# Editing an antibody against RNA polymerase subunit omega

The target is DNA-directed RNA polymerase subunit omega from Clostridium acetobutylicum.

Target sequence: MNNSMISPSVVDLKAKTGDRYSLVVITSKRARQIIAGEEPLVDIESNKALTIAINEVDQDKIKFDLPIEGIN

Starting antibody Fv, numbered sequentially along each chain: VH: QVQLVQSGAEVKKPGASVKVSCKASGYTQIFDKMNWVRQAPGQGLEWMGNILPFKGKTNYNEKFKNRVTMTRDTSTSTVYMELSSLRSEDTAVYYCARSRQGIIPYWGQGTLVTVSS VL: DIVMTQSPDSLAVSLGERATINCKSSQSLYDSNYNKNRLTWYQQKPGQPPKLLIYWASTRASGVPDRFSGSGSGTDFTLTISSLQAEDVAVYYCQNSYDYPLTFGGGTKVEIK

Structure prediction before any mutation:
Amino acid sequence: MNNSMISPSVVDLKAKTGDRYSLVVITSKRARQIIAGEEPLVDIESNKALTIAINEVDQDKIKFDLPIEGIN
Amino acid sequence: QVQLVQSGAEVKKPGASVKVSCKASGYTQIFDKMNWVRQAPGQGLEWMGNILPFKGKTNYNEKFKNRVTMTRDTSTSTVYMELSSLRSEDTAVYYCARSRQGIIPYWGQGTLVTVSS
Amino acid sequence: DIVMTQSPDSLAVSLGERATINCKSSQSLYDSNYNKNRLTWYQQKPGQPPKLLIYWASTRASGVPDRFSGSGSGTDFTLTISSLQAEDVAVYYCQNSYDYPLTFGGGTKVEIK
């Protein structure tokens, strides 16, 4: 694989809690990490970073800050 | 409160299809996946696949890939599982189950599907 | 596919005594991205859906009594009921929460001796 991981600003990538965490926010932040050279966490046939990030969510590879037993 | 309410029991003949529905109340998180897990009488649990309702993306267990279709209707917060070419071995209770990060805290009541000749 | 193997298949324990259930995975369930062992335990009583007991190998779900504890790492995991109560008669399943397909152990039936 290519580059060493490059970490964008923690503030810029930090998602908000609860329903403020959205697929769009988290996948956009992850896509920027992949563009910056972080290794994909899934093995799919796409070089588009947003597509990779969405599949990482689909496969439960991305950690996000939601409780396992959510409050509605 | 998350509640998952499934459609009622079905009796089918071999070769037919069945479509089970699962309506979520209080469902607002776009990261949660709706899973289908079945359990034959006296047997263990078998994961069939899931769907991410926001996007409609599915992940199928290869065992069922050619016979299962999972869909959703976001306007009614309902997901569906259709299993085709039914055999007697498909007799089971079918659960819908909402997961987060592969962990399943919420389960529907189950739908008995009986396949008999 | 990650194969989950539970032992024993059934277990009879006197009220108030310790019940121990083992679960072995065919590959490590440790996820460095989460810093967690992604192993989950469920309890299932007859005619009911499974109920979440333990996730991340050792975290008790909300409302689960302290007598239930999970331990282990990598490929070897244990569910312990420190003092068996009558309401604990059930089948217990471990689950791979690490990778698709999600897979379950064969179950362990716990009964009162």

All structures and outcomes here are computed predictions, not experimental measurements.

## Trial 1: heavy K55R, light Y34L

Problem: What follows from arginine in CDR-H2 and leucine in CDR-L1?

Solution: The predicted effect is positive, and this becomes the working design. Heavy Arg55 keeps lysine's salt bridge to target Asp58. Light Leu34 still packs on target Lys63, but loses tyrosine's packing on Ile62 and hydrogen bonds to the Asp60 and Ile62 backbones. Heavy Phe54 also leaves target Leu23. These contacts do not explain the gain.

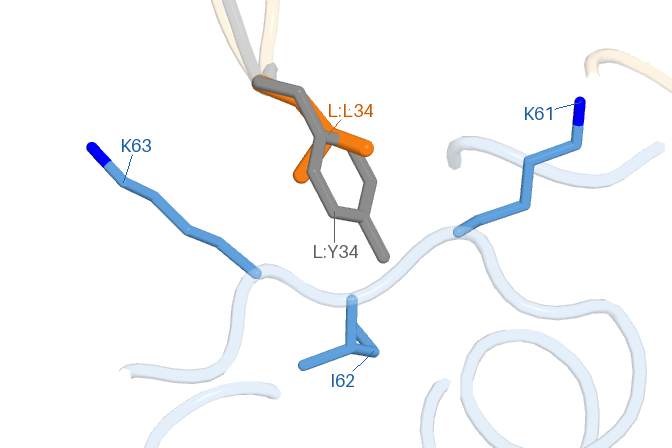
Light Y34L near target Lys61, Ile62 and Lys63, with the old side chain overlaid in gray, the new in orange and target residues in blue. In every panel, a dashed line is a polar contact in that particular model; some don't hold up in repeat predictions, and the text doesn't count them.

## Trial 2: light D99W, light Y100R

Problem: How does CDR-L3 take tryptophan and arginine side by side?

Solution: The predicted effect is strongly negative. In the working design, light Asp99 pairs with target Lys61, while light Tyr100 packs on target Gln59 and hydrogen-bonds to Asp60. The variant cannot be placed reliably, but tryptophan lacks the charge for that salt bridge, a plausible cost.

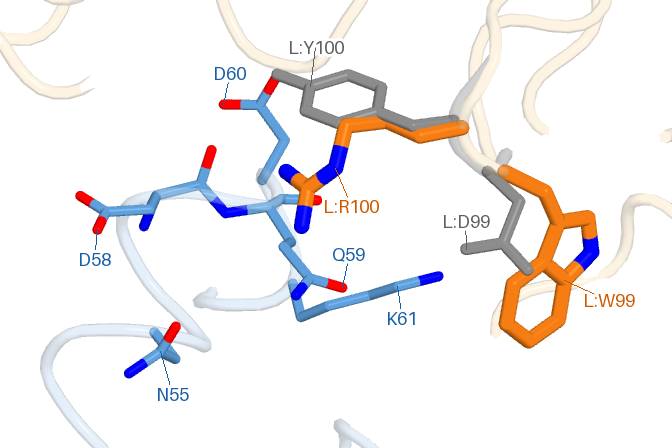
Light D99W and Y100R overlaid on the earlier pose, near target Gln59, Asp60 and Lys61.

## Trial 3: heavy Y27V

Problem: What happens when this CDR-H1 tyrosine shrinks to valine?

Solution: The predicted effect is neutral, so the working design stays. Heavy Tyr27 hydrogen-bonds to target Asp19 and packs on Asp19, Ile71 and Asn72; valine only grazes Asn72. Heavy Lys33 also loses its bond to the target Val57 backbone. These contacts appear dispensable.

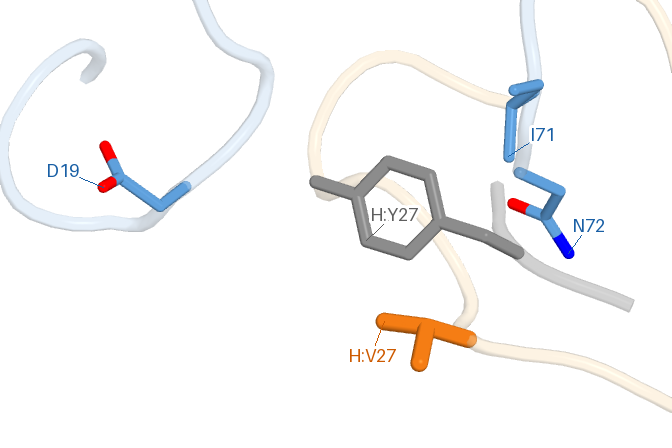
Heavy Y27V near target Asp19, Ile71 and Asn72.

## Trial 4: heavy Y27A, light Y100S

Problem: Can small residues replace tyrosines in CDR-H1 and CDR-L3?

Solution: The pair has a negative predicted effect and an uncertain pose. Since heavy position 27 tolerates valine, suspicion falls on light Ser100, probably too short to reproduce tyrosine's contacts with target Gln59 and Asp60. Alanine is smaller than valine, however, and may contribute.

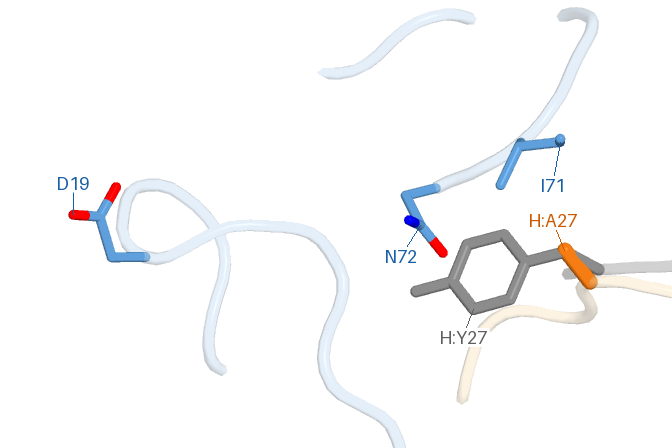
Heavy Y27A near target Asp19, Ile71 and Asn72.

## Trial 5: heavy R55T, heavy R100I

Problem: What if arginines in CDR-H2 and CDR-H3 give way to uncharged residues?

Solution: A large negative effect is predicted. Heavy Arg55 pairs with target Asp58, while heavy Arg100 packs on target Ile68 and hydrogen-bonds to the Pro67 and Gly70 backbones. No dependable pose emerges, but threonine cannot form the salt bridge and isoleucine's side chain cannot donate hydrogen bonds.

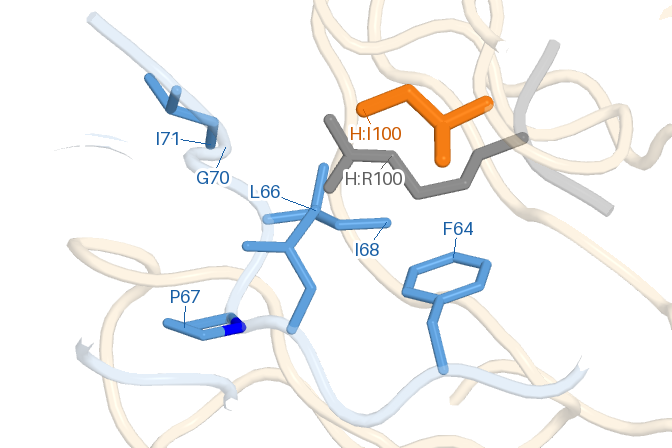
Heavy R100I near target Pro67, Ile68 and Gly70.

## Trial 6: heavy R55L, light A61Q

Problem: How do leucine in CDR-H2 and glutamine in CDR-L2 fare?

Solution: Their predicted effect is sharply negative, with the pose unresolved. Light Ala61 only brushes target Glu69, so losing heavy Arg55's charge beside target Asp58 seems the likelier cause, though the larger glutamine could crowd its surroundings.

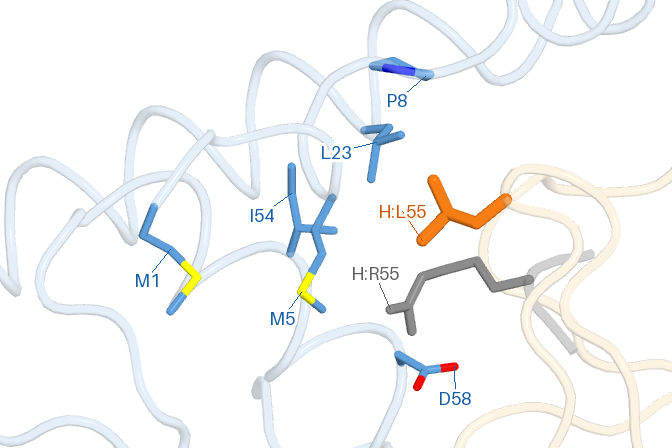
Heavy R55L near target Leu23, Ile54 and Asp58.

## Trial 7: heavy R100S, heavy G102Y

Problem: What comes of shrinking one CDR-H3 residue and enlarging another?

Solution: The predicted effect is heavily negative, and placement is uncertain. Serine lacks heavy Arg100's reach toward the target backbone. Heavy Gly102 bonds to target Asp60 through its own backbone, a close approach that tyrosine might obstruct.

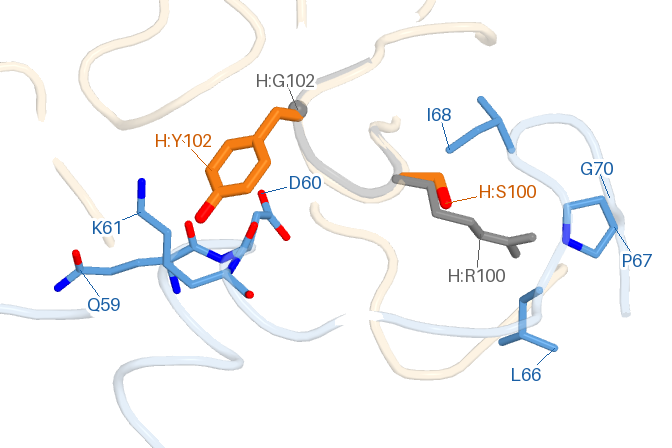
Heavy R100S and G102Y overlaid on the earlier pose, near target Asp60, Pro67, Ile68 and Gly70.

## Trial 8: heavy R100Y, light S62H

Problem: What do aromatic side chains in CDR-H3 and CDR-L2 bring?

Solution: They bring a strongly negative predicted effect and no trustworthy pose. Tyrosine may fail to mimic heavy Arg100's flexible, multipronged hydrogen bonding. Light Ser62 bonds to target Glu69 through both backbone and side chain, an arrangement histidine could disturb.

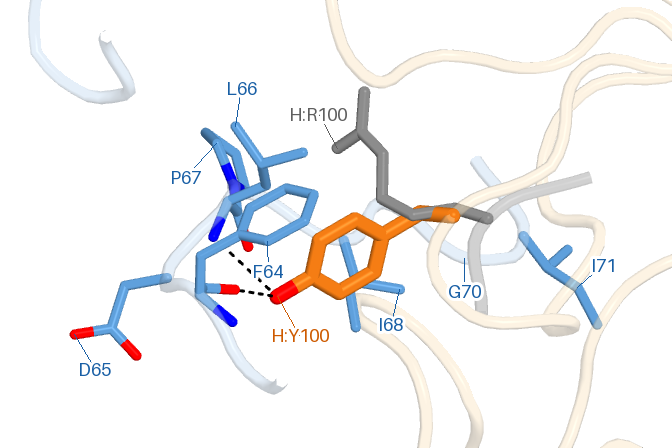
Heavy R100Y near target Pro67, Ile68 and Gly70.

## Trial 9: heavy R55V, light Y98W

Problem: How does valine in CDR-H2 combine with tryptophan in CDR-L3?

Solution: For this combination the predicted effect is negative, and the pose is doubtful. Valine cannot pair with target Asp58. Light Tyr98 bonds to target Lys61 through its backbone, which tryptophan could preserve unless its bulk moves the loop.

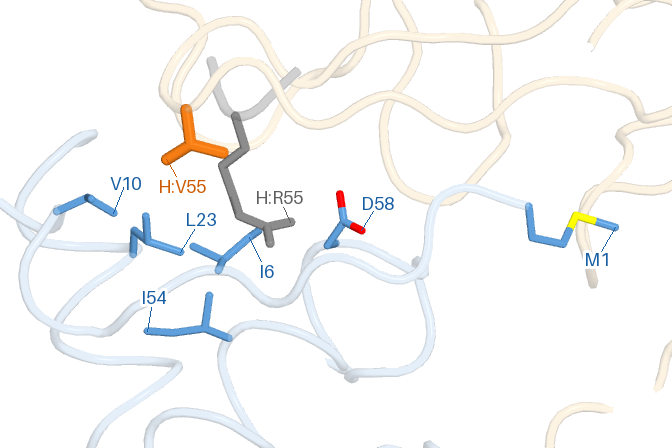
Heavy R55V near target Leu23, Ile54 and Asp58.

## Trial 10: heavy I30Y, heavy G102R

Problem: Is there room for larger residues in CDR-H1 and CDR-H3?

Solution: The predicted effect comes out negative. Heavy Ile30 packs on target Asp19, Arg20 and Leu23, where tyrosine may fit poorly, and arginine may crowd heavy Gly102's approach to target Asp60. Without a reliable pose, both explanations remain guesses.

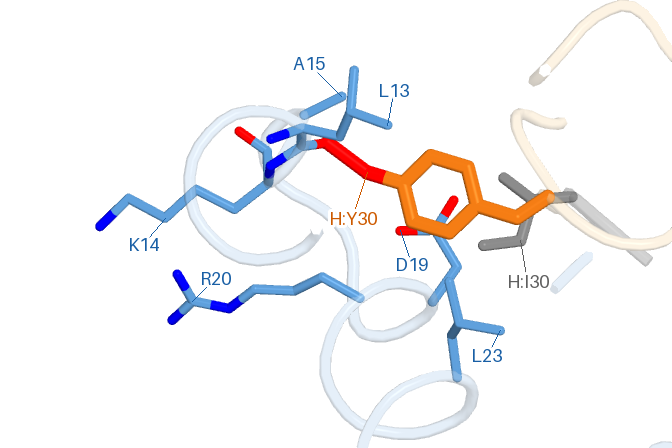
Heavy I30Y near target Asp19, Arg20 and Leu23.

## Trial 11: heavy I30T, heavy R100P

Problem: What results from threonine in CDR-H1 and proline in CDR-H3?

Solution: The result is a large negative predicted effect, with no clear placement. Threonine offers less nonpolar surface to target Leu23. Proline removes heavy Arg100's hydrogen-bond donors and constrains the loop. Every replacement of this arginine accompanies a large loss, although none is tested alone.

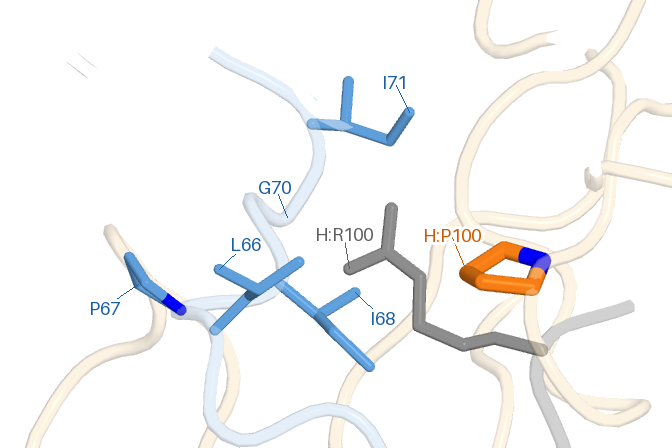
Heavy R100P near target Pro67, Ile68 and Gly70.

## Trial 12: heavy R55M, light L34T

Problem: Can methionine in CDR-H2 and threonine in CDR-L1 stand in?

Solution: The effect is predicted to be strongly negative, with an unsettled pose. Methionine is long but uncharged, suggesting that length alone does not satisfy target Asp58. Threonine may also weaken light Leu34's packing on target Lys63.

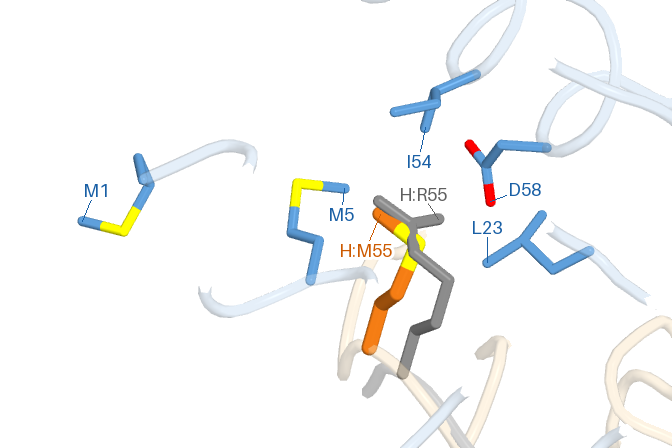
Heavy R55M near target Leu23, Ile54 and Asp58.

## Trial 13: heavy T28E, heavy K33Y

Problem: What happens when CDR-H1 gains a glutamate and trades lysine for tyrosine?

Solution: A positive effect is predicted, and both edits enter the working design. Heavy Tyr33 keeps lysine's hydrogen bond to the target Val57 backbone and packing on Asp60, but gives up the Asp60 salt bridge and Asp58 contacts. Heavy Thr28 skims target Asp19 and Ile71; glutamate makes no lasting contact.

The pose shifts: heavy Leu52 meets target Val57, heavy Asn59 bonds to the target Asp58 backbone, and heavy Tyr27 and Gln29 rearrange along the target's tail. This new fit may outweigh the lost salt bridge, though neither edit is isolated.

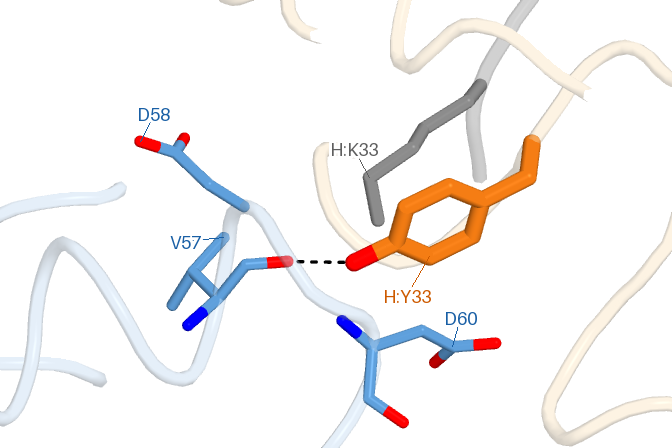
Heavy K33Y near target Val57, Asp58 and Asp60.

## Trial 14: heavy L52Y

Problem: How does tyrosine compare with leucine in CDR-H2?

Solution: On its own, this edit has a positive predicted effect and is carried forward. Both residues pack on target Val57, but the broader ring may cover this nonpolar spot better. Heavy Arg55 gains packing on target Leu23 as heavy Ile30 loses it, and heavy Gln29 leaves target Ile71.

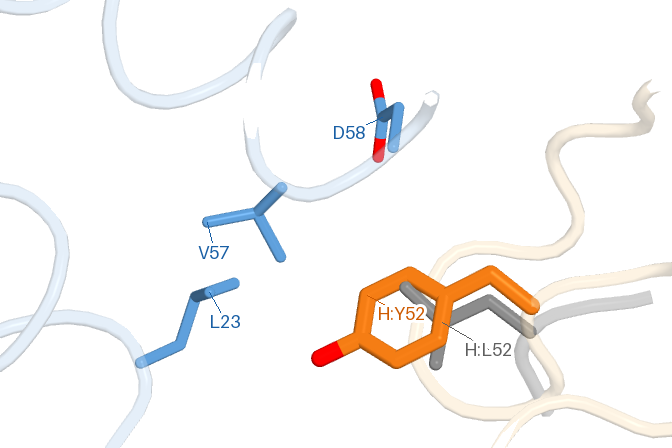
Heavy L52Y near target Leu23, Val57 and Asp58.

## Trial 15: heavy R98N, light R38F

Problem: What follows from replacing arginines in CDR-H3 and CDR-L1?

Solution: The predicted effect is positive, and both edits are kept. Light Arg38 sits against target Lys63, another positive charge; phenylalanine retains the packing and presumably relieves the repulsion. Heavy position 98 makes no persistent target contact before or after, but could act indirectly.

The pose moves again. Heavy Phe31 gains target Ser22, Leu23 and Val57 and leaves Leu66, while heavy Ile30 leaves target Ser22 and Ile26.

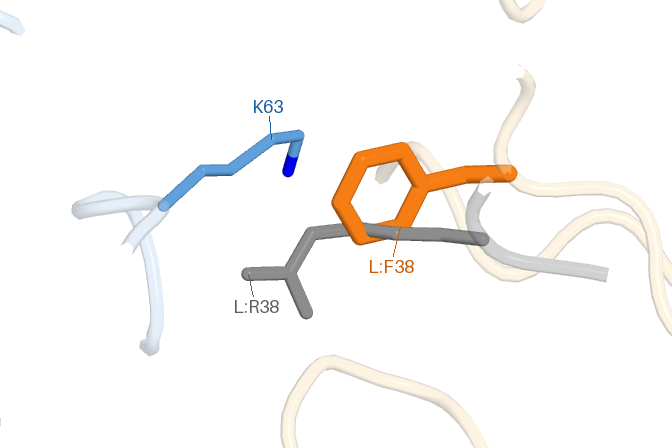
Light R38F near target Lys63.

## The resulting design

The best design carries heavy T28E, K33Y, L52Y, K55R and R98N with light Y34L and R38F. Their combined predicted effect is strongly positive, though confidence in the modelled interface is moderate.

Final sequence: VH: QVQLVQSGAEVKKPGASVKVSCKASGYEQIFDYMNWVRQAPGQGLEWMGNIYPFRGKTNYNEKFKNRVTMTRDTSTSTVYMELSSLRSEDTAVYYCANSRQGIIPYWGQGTLVTVSS VL: DIVMTQSPDSLAVSLGERATINCKSSQSLYDSNLNKNFLTWYQQKPGQPPKLLIYWASTRASGVPDRFSGSGSGTDFTLTISSLQAEDVAVYYCQNSYDYPLTFGGGTKVEIK

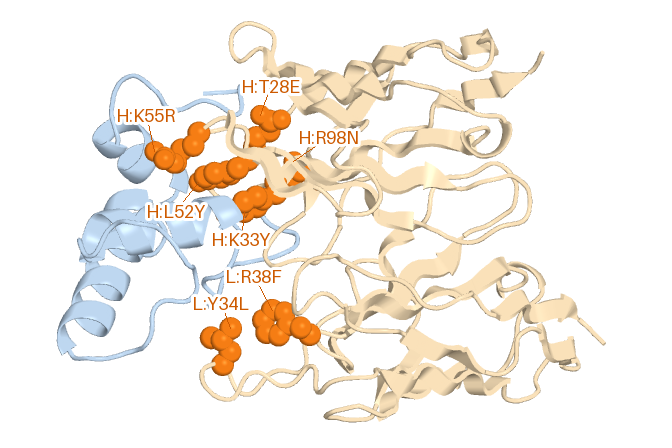
The whole complex, with the target pale blue, the binder pale orange and side chains that differ from the start as orange spheres.

## What this target wants

The predictions favor aromatic cover for the target's nonpolar patch: heavy Phe31 against Leu23, Ile26, Val57 and Phe64, with heavy Tyr52 beside Val57.

They favor matched charges, with heavy Arg55 at target Asp58 and light Asp99 at target Lys61, and uncharged packing from light Leu34 and Phe38 at target Lys63. Tyrosines at heavy 33 and light 100 suit the area around target Asp60. Along the target's tail, they favor heavy Arg100, a long donor that now bonds to the Ile68 backbone.

Judging mostly from paired edits, the things to avoid are uncharged residues at heavy 55, replacing heavy Arg100 or light Tyr100, bulk at heavy Gly102, and positive charge beside target Lys63.